The target is the plasmid stabilization protein from Elstera cyanobacteriorum.

Target sequence: MGLAHRLLIRPVAETDLATLGDYLAARYGETVALGALSKIEHVAALITETPQLGRSLDEILQGIRCFPCGPSLIFYQVTDTAVDIVRVLDARRDWIKLLLSAL

Starting nanobody binder, numbered sequentially along the chain: QVQLQESGGGLVQAGGSLRLSCTTSGLDLSRYTMSWFRQAPGEEREFVGAIRWSSGSTDYADSVKGRFTISRDNAKNTFYLQMNSLKTEDTAVYYCAATVFYSARGPNMYSYWGQGTQVTVSS

This is the structural model for those sequences.
């Protein structure tokens, strides 16, 4: 349970989170930014505990799963030991293009 | 490569004090929350406390509030756990860890870990 899967975050996904936080803080203030990032943290914990929760996107990119969090989509892969967050993208953007270009 | 290295562990009598250090390399610490965890034999890793590097904001487990203090030294990429009024139940291996998240207390939410340093509190 606690050590069944570890959460890993790819560098590009870390940048996605930082960019989202910076954008929200500049536009709506620090409290809104922290709230949004906190919701993503909660969803990441759910995914880590139950990796199969997200929808499979094998038709787009083999092995990728997707789970929504408010206006964002969390894209991840699952290994025997880890949940690896690949990207965190706004659902209203052309995220298929962005997801494929990151890879 | 990211490296986290704990130091300062040892043997101390109950009621005493000890300071642990965690030196880091390979991270832009302004993007991370740095935390201390501890693990006693036969138990799971337990959250002790955290500091958000950019703000200096701290968070502590209830079992250590008022006794333990976390601080940071930006120039040395090092953060500390000052442990006062130690009790025998504080005996554990202490680990430092890093996450991009602000409020994570579960060890599975932490991507980077040190190898641990032993703290033993004798009665």

All structures and binding outcomes described here were computed, not measured.

## Candidate 1: Y102T and M109L

The starting nanobody served as the first template. In its CDR3 loop, Y102T replaced a tyrosine resting on target L34, and M109L replaced a methionine lying against target L7, A44 and A45. Computed binding went down sharply. No reliable binding pose emerged, and the damage could not be assigned to either swap.

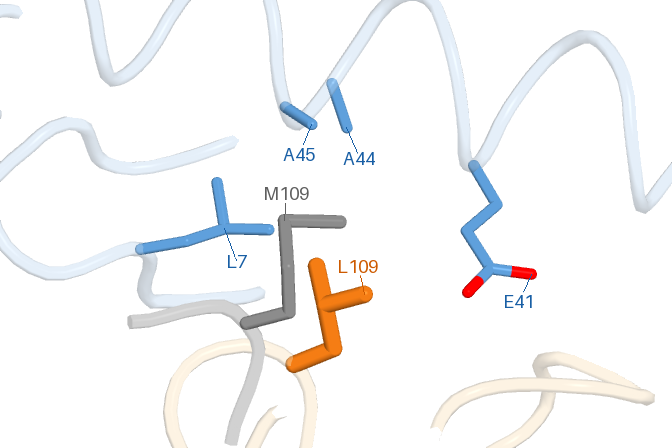
M109L near target L7, E41, A44 and A45, with the old side chain gray, the new one orange and target residues blue. Each close-up shows one of several predicted models, with close polar atoms joined by dashes; the text counts only contacts that most of the models share.

## Candidate 2: S103G

S103G removed the side chain of a CDR3 serine whose backbone hydrogen-bonded to target E41. The swap was predicted to impair binding, and the pose became uncertain. Glycine can make the same backbone bond, so added loop flexibility may have been the cost.

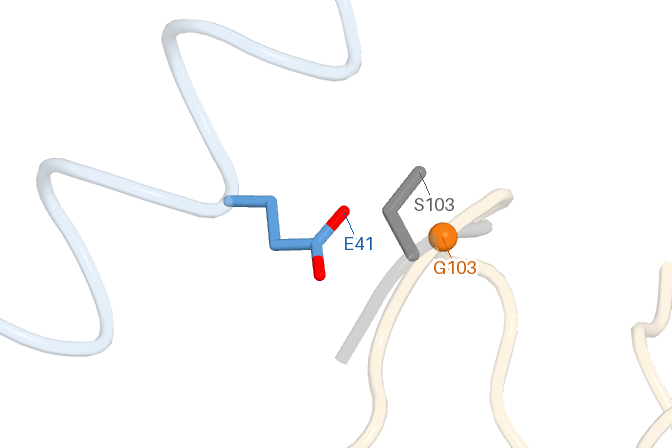
S103G beside target E41.

## Candidate 3: F101M

In CDR3, F101M replaced a ring nestled against target L7, I9, E41 and A44. This candidate was a poorer predicted binder and could not be placed with confidence. Methionine is hydrophobic too, but its flexible chain probably filled the site less well.

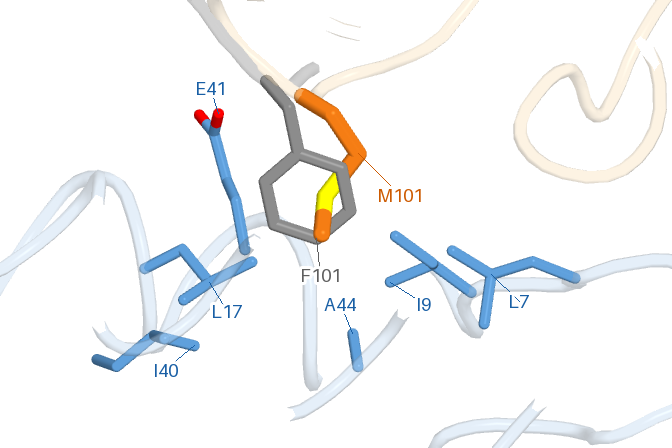
F101M among target L7, I9, L17, I40, E41 and A44.

## Candidate 4: S111A

S111A changed a CDR3 serine that hydrogen-bonded to the backbone of target L7 and, through its own backbone, to target R6. Computed binding went down, with no dependable pose. Losing the hydroxyl was a tempting explanation, but one substitution could not establish it.

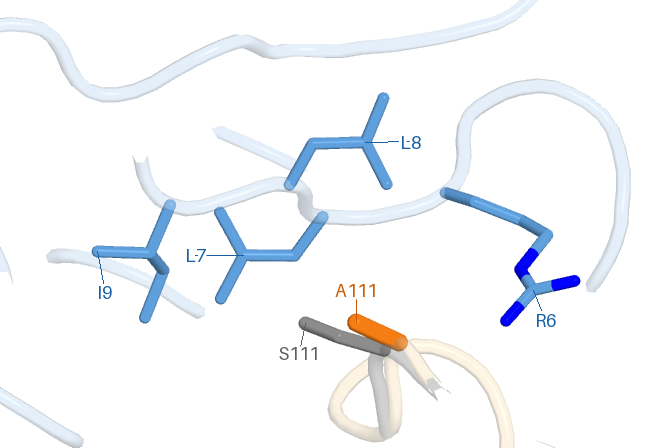
S111A overlaid on the template's pose, with target R6, L7, L8 and I9.

## Candidate 5: F101I

F101I put a branched aliphatic side chain in place of the binder ring that touched target L7, I9, E41 and A44. The swap was predicted to destabilize the complex and left its geometry unresolved. As with methionine, hydrophobicity without the ring's size and shape seemed insufficient.

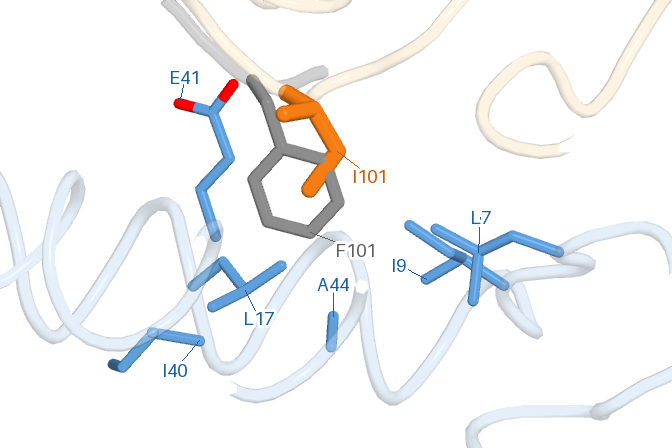
F101I among target L7, I9, L17, I40, E41 and A44.

## Candidate 6: S111G and Y112L

S111G removed the serine bonded to target R6 and L7, while Y112L replaced its CDR3 neighbor, which grazed target R6 and E14. Computed binding was essentially unchanged, and the template was kept.

Binder G111 only brushed target L7 and L8, L112 made no lasting contact, and M109 lost its packing on target A44. The serine's hydrogen bonds thus seemed dispensable here, leaving the alanine result unexplained.

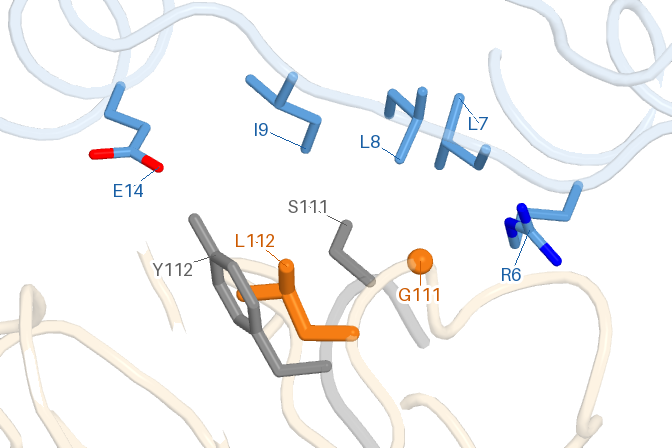
S111G and Y112L with target R6, L7, L8, I9 and E14.

## Candidate 7: S111D

S111D placed a negative charge where the binder's serine had bonded to target R6 and L7. The candidate was expected to be a much weaker binder, and no trustworthy pose was found. A carboxylate may have been costly to bury against the target's strand, or repelled by target E14.

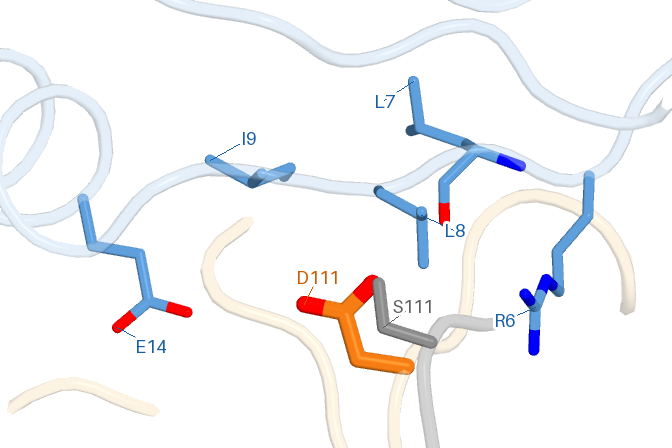
S111D with target R6, L7, L8, I9 and E14.

## Candidate 8: S111Y and Y112F

S111Y enlarged the residue bonded to target R6 and L7, and Y112F took the hydroxyl off the ring skimming target R6 and E14. Together they were predicted to leave binding about the same, so neither was adopted.

Binder Y111 lay against target L8 and I9 and hydrogen-bonded to E14, which F112 scarcely reached. The new contacts may simply have offset those given up.

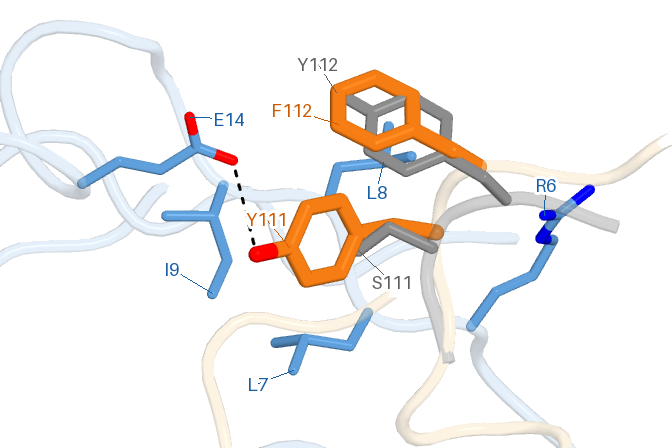
S111Y and Y112F with target R6, L7, L8, I9 and E14.

## Candidate 9: F101K and Y112D

F101K put a positive charge in place of the ring on target L7, I9, E41 and A44, and Y112D put a negative one where tyrosine had grazed target R6 and E14. Computed binding fell steeply, without a credible pose. Lysine probably suited the largely nonpolar site badly, though aspartate near target E14 could also have contributed.

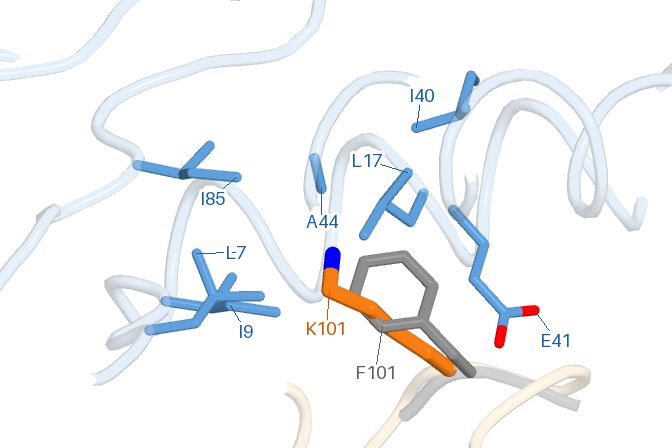
F101K overlaid on the template's pose, with target L7, I9, L17, I40, E41, A44 and I85.

## Candidate 10: Y102P and S111Q

Y102P replaced the tyrosine on target L34, and S111Q replaced the serine bonded to target R6 and L7. The pair was predicted to improve binding, and this candidate became the template.

Binder P102 sat against L37 and S38 on a target helix, while Q111 packed against target I9. Elsewhere, binder R31 gained a salt bridge to target D22, and Y112 a hydrogen bond to target E14. Proline restricts the backbone and may have steadied CDR3, but neither swap was tested alone.

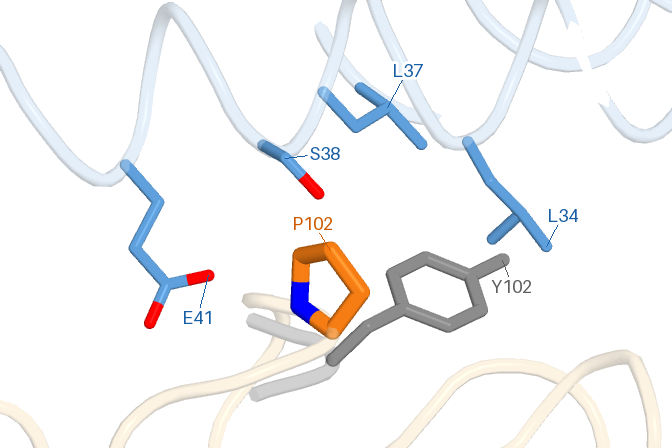
Y102P beside target L34, L37, S38 and E41.

## Candidate 11: F101V

F101V shrank the binder residue that, in the new template, touched target L17 and I40 as well as L7, I9, E41 and A44. The result was a far poorer predicted binder with no well-defined pose. Valine was probably too small to span this site between the target's strand and helices.

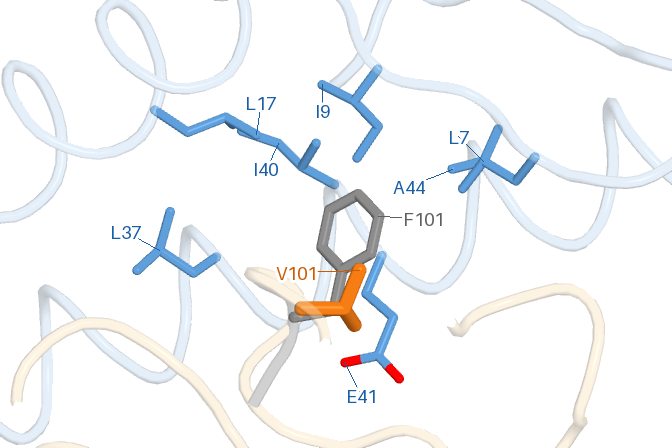
F101V overlaid on the template's pose, with target L7, I9, L17, L37, I40, E41 and A44.

## Candidate 12: Y32R

In CDR1, Y32R replaced a tyrosine that hydrogen-bonded to target E14. Computed binding went up markedly, and the swap joined the template.

Binder R32 formed a salt bridge with the same glutamate, and neighboring R31 gained packing against target G21. Arginine can donate hydrogen bonds while also offering an opposite charge, which likely made it the better partner for this acidic helix.

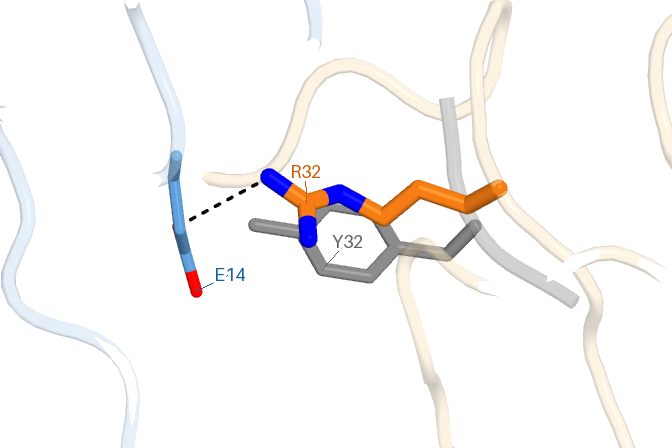
Y32R beside target E14.

## Candidate 13: S103Y

S103Y introduced a ring at the CDR3 position whose backbone bonded to target E41. The swap was predicted to stabilize the complex and was carried into the template. Binder Y103 kept the backbone bond and also leaned on target S38, so the gain plausibly came from covering more of the helix without sacrificing the existing interaction.

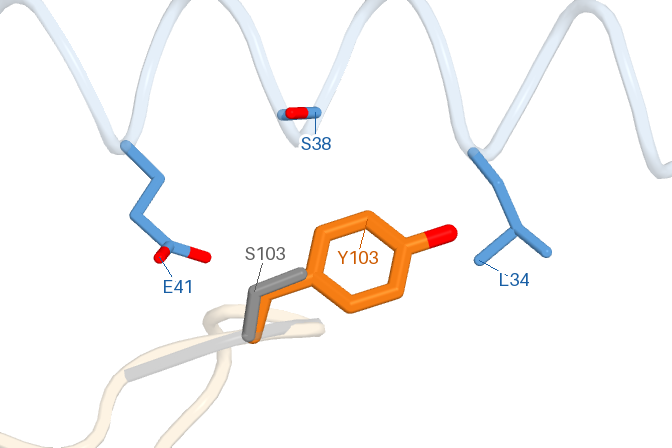
S103Y beside target L34, S38 and E41.

## Candidate 14: Y103V

Y103V exchanged that tyrosine, with its packing on target S38 and backbone bond to E41, for valine. This was predicted to impair binding severely, so tyrosine stayed.

The backbone bond survived, but the packing did not. Binder F101 gained target L17 while losing L7 and A44, and P102 lost target E41. Valine branches close to the backbone and may have pushed its neighbors out of position.

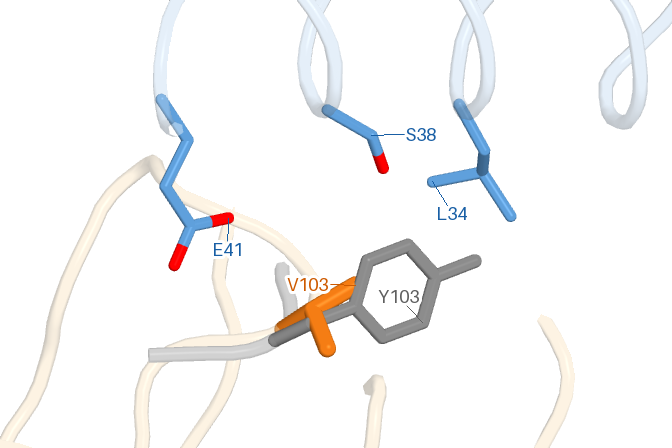
Y103V beside target L34, S38 and E41.

## Candidate 15: R32Y and Y110W

R32Y reverted the arginine paired with target E14, while Y110W enlarged a CDR3 residue with no persistent target contact. The candidate was expected to be a far weaker binder.

Binder Y32 hydrogen-bonded to and packed against target E14, and W110 remained unengaged. In CDR2, W53 gained contact with target L37, and S54 with target E30. However, binder R31 lost its salt bridge to target E30, P102 its packing on E41, and N108 its hydrogen bond to T48. Given candidate 12, removing the arginine was the likely main cause, though tryptophan's share was unknown.

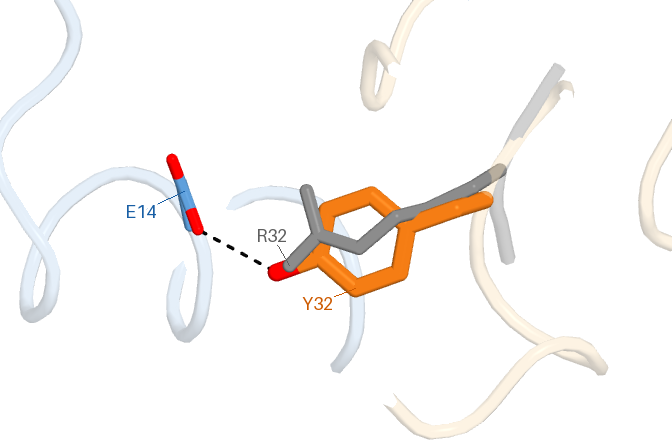
R32Y beside target E14.

## Candidate 16: R31L and S54R

R31L replaced a CDR1 arginine that lay along target A18 and G21 and formed salt bridges with D22 and E30. S54R replaced a CDR2 serine in marginal contact with target E30. Computed binding dropped substantially.

Binder L31 kept only target G21, while R54 took over the bridge to target D22. Binder P102 lost target E41, and N108 lost its bonds to target H5 and T48. Relocating the charge apparently did not reproduce what R31 supplied, although the swaps were not separated.

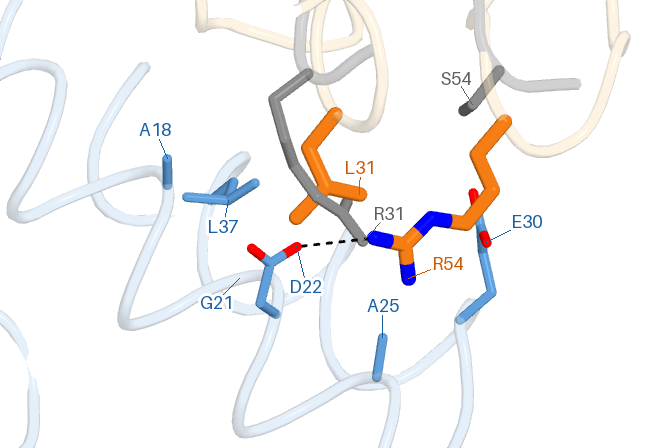
R31L and S54R with target A18, G21, D22, A25, E30 and L37.

## Candidate 17: M109E

M109E put an acid in place of the CDR3 methionine covering target L7, A44 and A45. The swap was predicted to destabilize the complex greatly.

Binder E109 pressed against target E41, bringing like charges together. Binder F101 also lost target L7 and A44, and P102 lost target E41. Repulsion and lost hydrophobic packing probably combined to unsettle the loop.

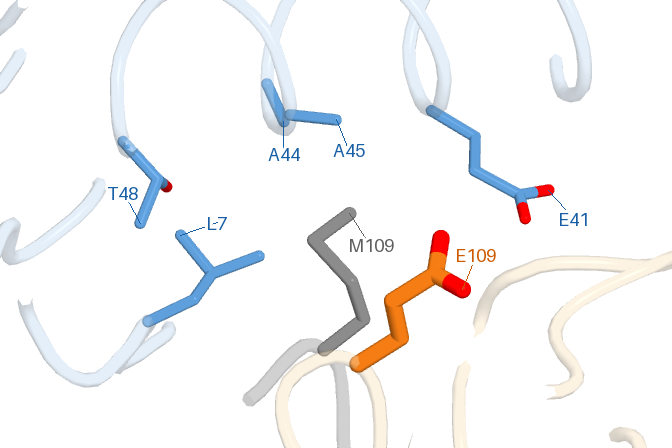
M109E with target L7, E41, A44, A45 and T48.

## Candidate 18: F101H and Y110F

F101H put a smaller, polar ring in place of the one on target L7, I9, I40, E41 and A44. Y110F removed a hydroxyl from a binder residue lacking steady target contact. This was a much poorer predicted binder, with no reliable placement. Histidine was the likelier cause, given the other swaps at 101, but it was not tested alone.

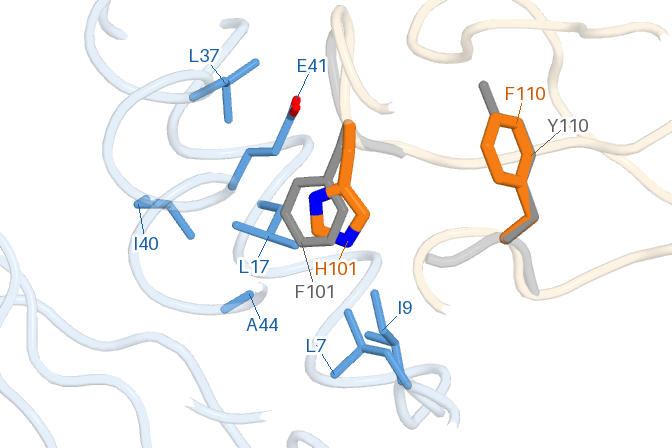
F101H and Y110F overlaid on the template's pose, with target L7, I9, L17, L37, I40, E41 and A44.

## What the predictions favored

Candidate 13 was the best design overall. It carried Y32R, Y102P, S103Y and S111Q, and was expected to be a far stronger binder than the starting nanobody, with a confidently modelled interface.

Final sequence: QVQLQESGGGLVQAGGSLRLSCTTSGLDLSRRTMSWFRQAPGEEREFVGAIRWSSGSTDYADSVKGRFTISRDNAKNTFYLQMNSLKTEDTAVYYCAATVFPYARGPNMYQYWGQGTQVTVSS

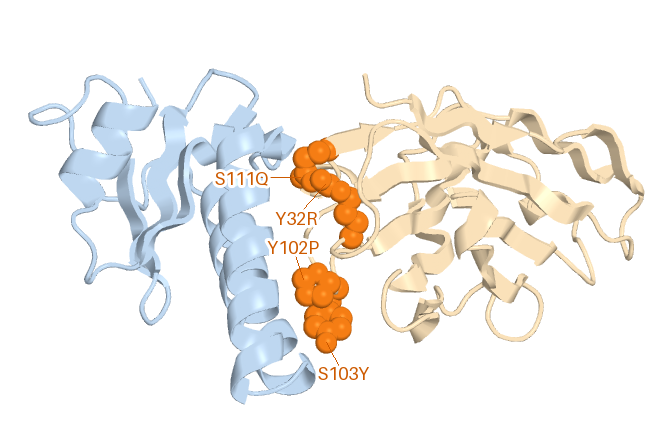
The final complex, with the target pale blue, the binder pale orange and side chains that differ from the start as orange spheres.

The predictions favored a hydrophobic CDR3 core, with F101 against target L7, I9, I40, E41 and A44, and M109 over target L7, A44 and A45. Along the target helix bearing L37, S38 and E41, they favored tyrosine at binder 103 and proline at 102, the latter tested only alongside Q111. Hydrogen bonds ran from the backbones of binder Y103 and A104 to target E41, and from binder N108 to target H5, L7 and T48.

In CDR1, they favored arginines facing the target's acids: R31 toward D22 and E30, and R32 toward E14. Binder positions 111 and 112 were more forgiving, accepting some uncharged replacements, though not alanine alone at 111.

The predictions argued against smaller, more flexible or polar substitutes for binder F101, glycine or valine at 103, acids at 109 or 111, and giving up either CDR1 arginine.